Scientist: The target is a type II toxin-antitoxin system RelE/ParE family toxin.

Target sequence: MSWAWEYAFGAEEAARTAPTAFLTEVERKAAELVRAAEAQYLQGRSHVGGDPKGGDITVPGGMFTYRIVVRAERVYVVQITHLGF

Starting minibinder: SNENLSAAEIQKIVEKGFKIYRKIFRENKDKKHEMDELAEELRKRLKKITVSEKIIEGFVKAFKKQMAAQ

Here is the predicted structure of the unmutated complex.
Amino acid sequence: MSWAWEYAFGAEEAARTAPTAFLTEVERKAAELVRAAEAQYLQGRSHVGGDPKGGDITVPGGMFTYRIVVRAERVYVVQITHLGF
Amino acid sequence: SNENLSAAEIQKIVEKGFKIYRKIFRENKDKKHEMDELAEELRKRLKKITVSEKIIEGFVKAFKKQMAAQ
Repeated sequence: MSWAWEYAFGAEEAARTAPTAFLTEVERKAAELVRAAEAQYLQGRSHVGGDPKGGDITVPGGMFTYRIVVRAERVYVVQITHLGF
Repeated sequence: SNENLSAAEIQKIVEKGFKIYRKIFRENKDKKHEMDELAEELRKRLKKITVSEKIIEGFVKAFKKQMAAQ
């Protein structure tokens, strides 16, 4: 029973063509989201959270969209958008 | 044109740009045949928030790629 993140819903194909520096920033931020979700839900505050979580986060070089699925203990990166600079 | 934008200034412009980008894409996701027209609308709106052609072209290119992929 451990929280993790993964690319999902086609984002893996987009990641295959993105520059490594941009992916490093996406993956670093995704890991931060995992740690935050783990702390929130393992500390017992909202075990039956019913708060679907998702959003967009800007990182150096672009943005990604994520969803948190508490039941699966996962942060899914569902879209990445790299701006090329 | 000022080429010495700080990383923080660039980040703020990019955040504003993605709000515009997402709105246009979500409102028009089923209109792939209008992709060039929508990309020009995006460009027009982005020119109101920055003079950087590099940033504008980055958004327009990403938008066309995403529209083509759906």

All structures and effects on binding discussed here are computed predictions, not measurements.

What happens with threonine in place of Tyr21 and tyrosine in place of Gln66 in the binder?

Colleague: That candidate is predicted to be severely damaging. Tyr21, on binder helix 1, only grazes target Thr81, and Gln66, on helix 3, grazes target Gln79 and Thr81. Afterward the binder cannot be placed reliably. Such light contacts don't explain the loss, and either swap could be responsible.

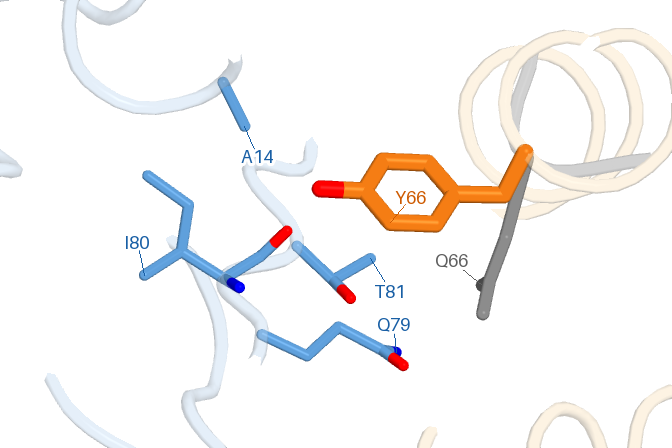
Tyrosine in place of Gln66, overlaid on the parent's pose, with the old side chain gray, the new one orange and target residues, including Gln79 and Thr81, blue. The close-ups each come from a single predicted structure, whose polar contacts are dashed; the text counts only contacts that most of the models share.

Scientist: What about valine in place of Arg22 and tyrosine in place of Arg26?

Colleague: The pair is predicted to be damaging. Both helix 1 arginines form salt bridges with target Asp56, and Arg22 also lies against target Met63. The new binding geometry is uncertain, but neither replacement can balance the aspartate's charge, which may contribute.

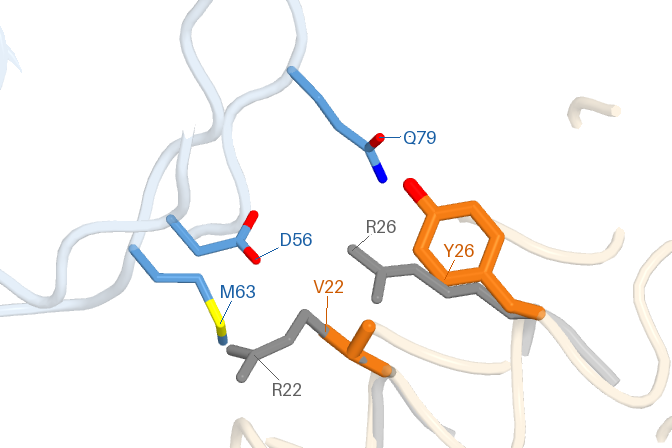
Valine in place of Arg22 and tyrosine in place of Arg26, with target Asp56, Met63 and Gln79.

Scientist: And methionine in place of Phe18, with glutamine in place of Arg22?

Colleague: This is predicted to be strongly advantageous, and it becomes the parent sequence for subsequent swaps. Phe18 rests on target Gly62, Met63, Thr81 and Leu83, whereas the flexible methionine keeps Met63 and reaches the target strand at Asp56, Ile57 and Thr58. Gln22 gives up the salt bridge but stays against target Asp56 and hydrogen-bonds to target Thr65 and Gln79. Binder Tyr21 and Phe59 also settle onto target Met63, suggesting a closer fit around that side chain.

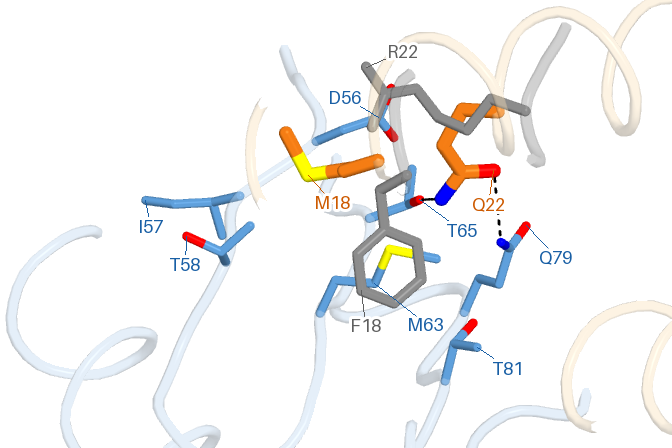
Methionine in place of Phe18 and glutamine in place of Arg22, with target Asp56, Thr58, Met63, Thr65 and Gln79.

Scientist: How does isoleucine in place of Phe59 fare?

Colleague: It is predicted to be severely damaging. From helix 3, Phe59 spans a hydrophobic patch formed by target Met63, Leu83 and Phe85. The shorter, branched isoleucine reaches only Phe85. Binder Met18 also leaves its strand contacts for target Thr81 and Leu83, so the ring probably helps organize its neighbors.

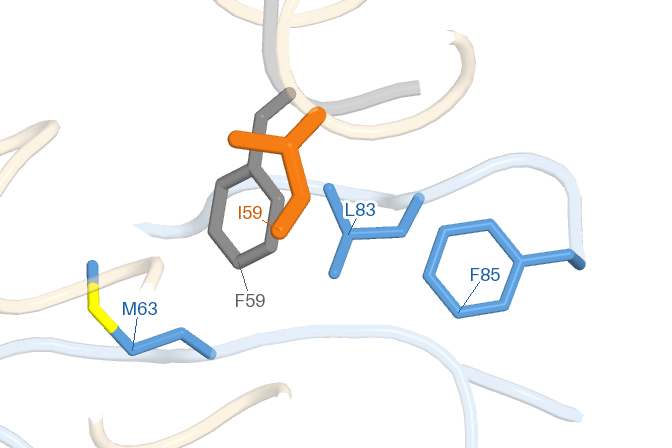
Isoleucine in place of Phe59, with target Met63, Leu83 and Phe85.

Scientist: What of phenylalanine in place of Val14 and methionine in place of Ile55?

Colleague: Together they are predicted to be highly damaging. Val14 and Ile55 meet target Phe85 from helices 1 and 3, and no dependable complex emerges once they are replaced. A bulkier ring or a longer chain may crowd that spot, though their effects can't be separated.

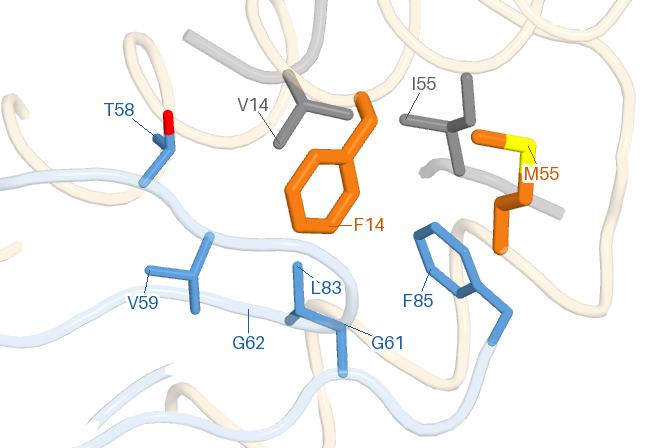
Phenylalanine in place of Val14 and methionine in place of Ile55, with target Thr58, Leu83 and Phe85.

Scientist: And leucine in place of Phe59?

Colleague: That swap is predicted to be severely damaging. The parent's ring covers target Met63, Leu83 and Phe85, while the leucine version has no convincing bound arrangement. Taken with isoleucine, this suggests that hydrophobicity is insufficient without the reach and flat face of phenylalanine.

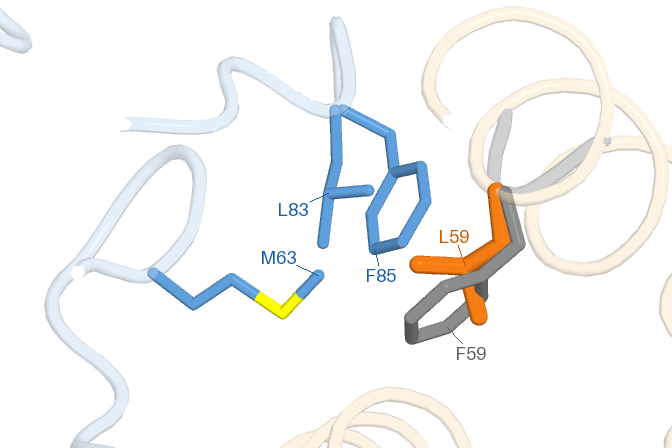
Leucine in place of Phe59, overlaid on the parent's pose, with target Met63, Leu83 and Phe85.

Scientist: What does arginine in place of Gln22 do?

Colleague: The reversal is predicted to be highly damaging. Arginine restores the salt bridge with target Asp56 but loses the hydrogen bonds to target Thr65 and Gln79, while binder Phe59 lets go of target Phe85. This isolates glutamine's value alongside Met18. Its compact amide apparently suits these polar strand residues better than a long, charged side chain.

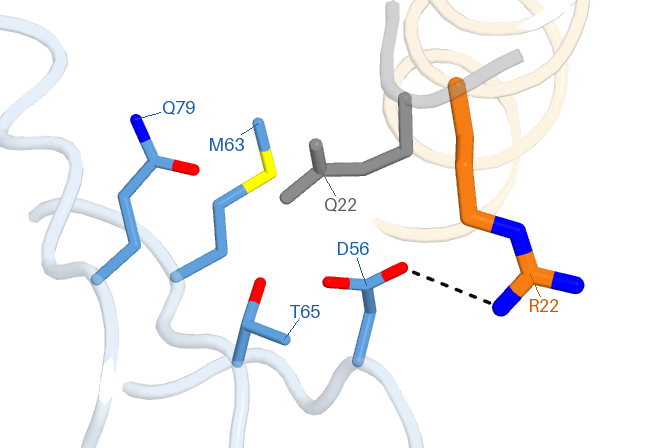
Arginine in place of Gln22, with target Asp56, Thr65 and Gln79.

Scientist: Suppose there is phenylalanine in place of Met18 and methionine in place of Gln22?

Colleague: This candidate is predicted to be damaging. Phe18 resumes its original contacts, abandoning target Asp56, Ile57 and Thr58. Met22 leans on target Met63 but cannot reproduce the amide's hydrogen bonds. Binder Tyr21 and Phe59 both lose target Met63, so the cost may include looser packing nearby.

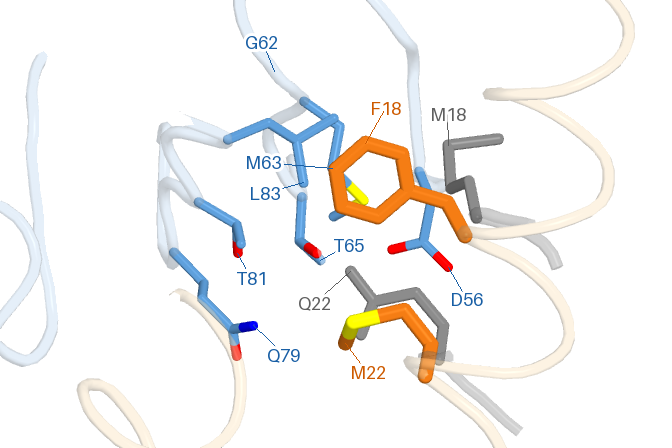
Phenylalanine in place of Met18 and methionine in place of Gln22, with target Asp56, Met63, Thr81 and Leu83.

Scientist: How about phenylalanine in place of Tyr21 and glutamate in place of Lys54?

Colleague: These are predicted to be advantageous, and both enter the parent sequence. Phe21 keeps tyrosine's contacts with target Met63 and Thr81, so the hydroxyl seems dispensable. On helix 3, Glu54 only brushes target Phe85, where lysine lies more closely. Target Gln79 also switches its hydrogen bond from binder Gln22 to Gln66. A less polar ring may suit the target methionine, but neither swap can take sole credit.

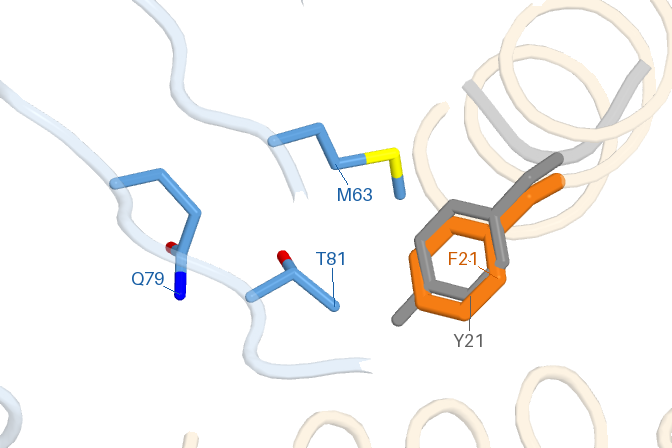
Phenylalanine in place of Tyr21, with target Met63, Gln79 and Thr81.

Scientist: What comes of aspartate in place of Asn2 and serine in place of Gly58?

Colleague: The combination is predicted to be damaging. Binder position 2, in a loop, loses a faint contact with target Phe85. On helix 3, where glycine only skims the target, Ser58 meets target Phe85 and hydrogen-bonds to the backbone of target Leu83. Binder Gln66 loses its bond to target Gln79, however, so accommodating serine may disturb the fit elsewhere.

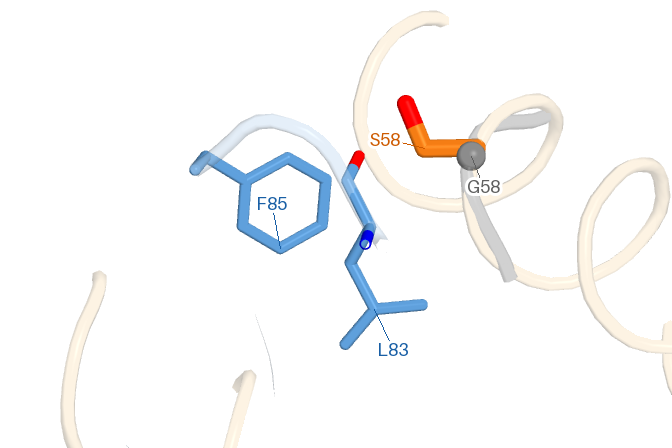
Serine in place of Gly58, with target Leu83 and Phe85.

Scientist: And leucine in place of Met18, with lysine in place of Met35?

Colleague: They are predicted to be damaging. Leu18 contacts target Met63 and Leu83 but misses the strand from Asp56 to Thr58, and binder Gln11 loses its hydrogen bond to target Thr58. Position 35, on helix 2, has no lasting target contact either way. Losing methionine's unbranched reach at 18 is the likelier cause, though lysine could affect the binder's fold.

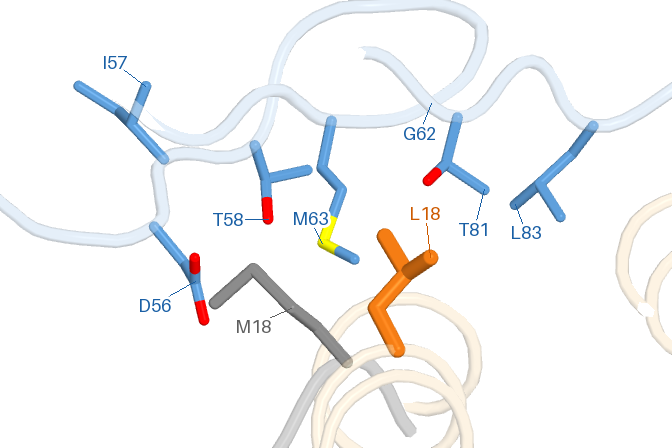
Leucine in place of Met18, with target Asp56, Ile57, Thr58, Met63 and Leu83.

Scientist: What about serine in place of Phe59 and glutamine in place of Lys65?

Colleague: That pairing is predicted to be severely damaging, leaving the binder's placement unresolved. Lys65 only grazes target Thr17, whereas Phe59 covers the hydrophobic patch. Given the other swaps at 59, the small, polar serine is the main suspect.

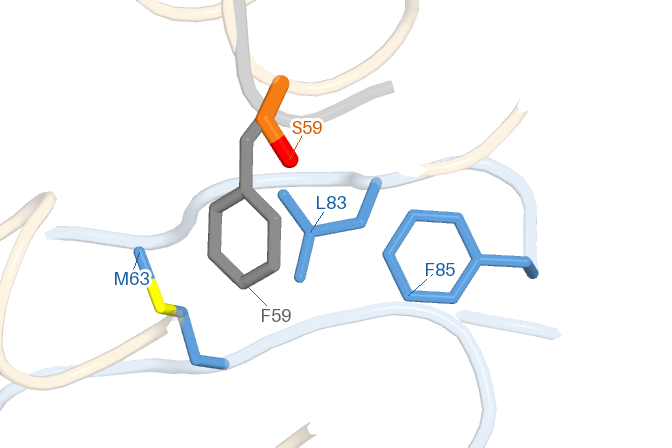
Serine in place of Phe59, overlaid on the parent's pose, with target Met63, Leu83 and Phe85.

Scientist: How do aspartate in place of Glu54 and methionine in place of Gln66 compare with the parent sequence?

Colleague: Their joint effect is predicted to be damaging. Either acid at 54 makes only glancing contact with target Phe85. Gln66 hydrogen-bonds to target Gln79 and Thr81, while methionine merely rests against them. These polar residues probably prefer a polar partner.

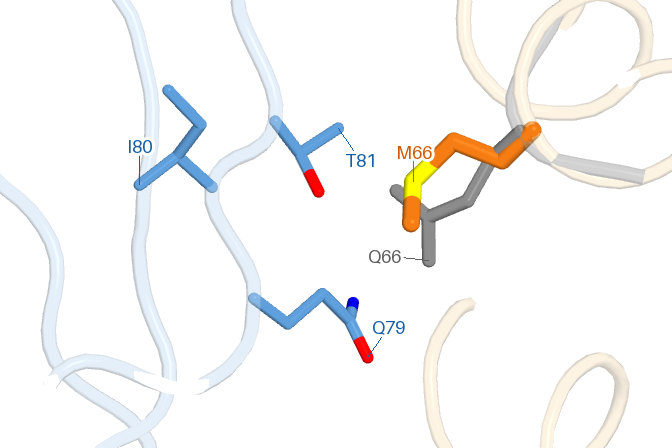
Methionine in place of Gln66, with target Gln79, Ile80 and Thr81.

Scientist: And leucine in place of Phe25?

Colleague: It is predicted to be damaging. Phe25, on helix 1, has no persistent target contact, and leucine just brushes target Gln79. Yet binder Gln66 loses its hydrogen bonds to target Gln79 and Thr81, suggesting that the ring supports the interface indirectly.

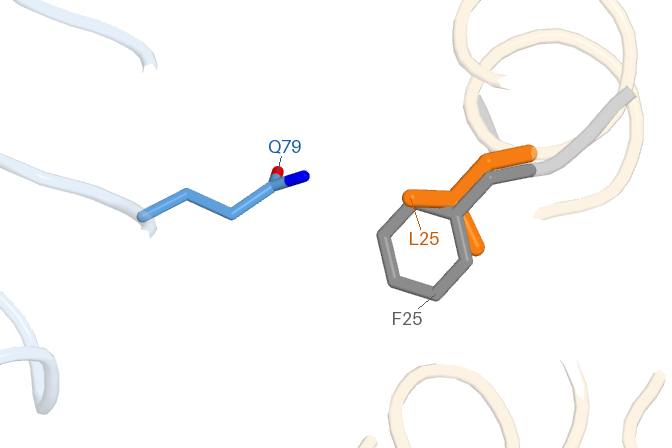
Leucine in place of Phe25, with target Gln79.

Scientist: What happens with glutamate in place of Gln66?

Colleague: This swap is predicted to be damaging. Glutamate keeps the hydrogen bond to target Thr81 but loses hold of target Gln79. Glutamine can both donate and accept hydrogen bonds, while the similarly shaped, charged glutamate only accepts, which may explain the difference.

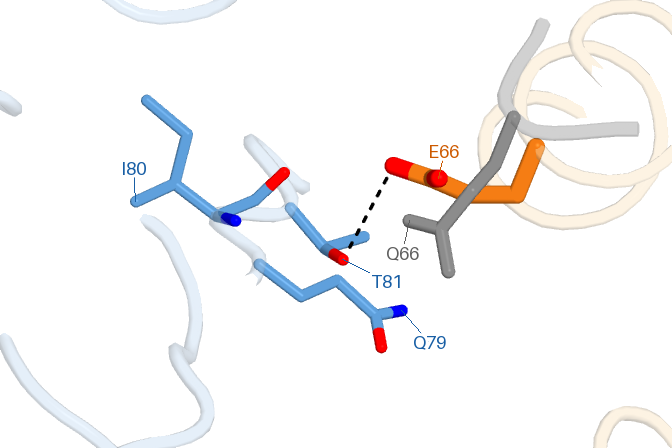
Glutamate in place of Gln66, with target Gln79, Ile80 and Thr81.

Scientist: How about arginine in place of Ile10?

Colleague: Arginine is predicted to be advantageous and joins the parent sequence. Ile10, on helix 1, makes no consistent target contact, and arginine only skims target Phe85. Binder Gln22 regains its hydrogen bond to target Gln79, but that also happens in some damaging candidates, so the contacts don't fully explain the gain.

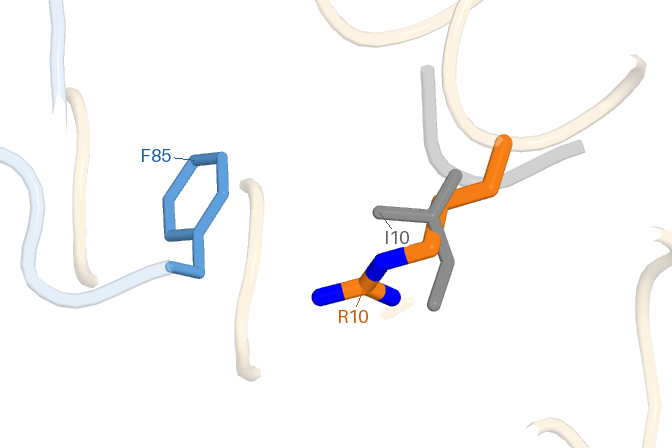
Arginine in place of Ile10, with target Phe85.

Scientist: And tryptophan in place of Arg10, with arginine in place of Ala62?

Colleague: That candidate is predicted to be highly damaging. Arg10 lightly touches target Phe85, and Ala62, on helix 3, just reaches target Thr81, His82 and Leu83. No reliable complex emerges after the swaps. Arginine may be too large for alanine's space, though tryptophan could also contribute.

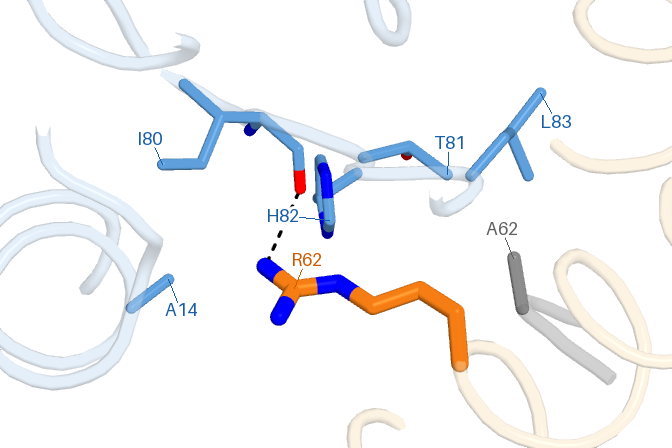
Arginine in place of Ala62, with target Thr81, His82 and Leu83.

Scientist: Which design is best overall?

Colleague: The one carrying Arg10, Met18, Phe21, Gln22 and Glu54. It is predicted to be far better than the start, with a confidently modeled interface.

Final sequence: SNENLSAAERQKIVEKGMKIFQKIFRENKDKKHEMDELAEELRKRLKKITVSEEIIEGFVKAFKKQMAAQ

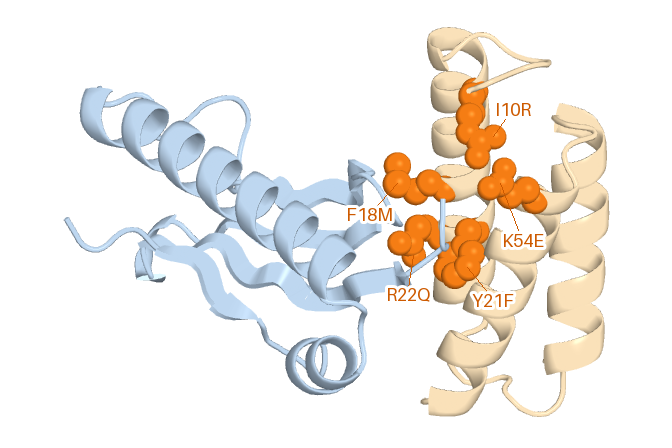
The final complex, with the target pale blue, the binder pale orange and side chains that differ from the start as orange spheres.

Scientist: What does this target want from a binder?

Colleague: The predictions favor a hydrophobic center with polar edges. Binder Phe59 covers target Met63, Leu83 and Phe85, with Val14, Ile55 and Glu54 also against that phenylalanine. A flexible methionine at binder position 18 reaches the target strand from Asp56 to Thr58, and an aromatic ring at 21 covers target Met63 and Thr81.

At the edges, they favor glutamines at 22 and 66 for hydrogen bonds across target Thr65, Gln79 and Thr81. Binder Arg26 pairs with target Asp56 despite the like charge of target Arg67 nearby, and binder Gln11 bonds to target Thr58. The binder's Arg10 and Phe25 are preferred even with little direct contact.

The predictions argue against smaller, nonaromatic residues at binder position 59, arginine at 22 alongside Met18, and losing the amide at 66. More tentatively, since those swaps come paired with others, they discourage added bulk at 14, 58 and 62.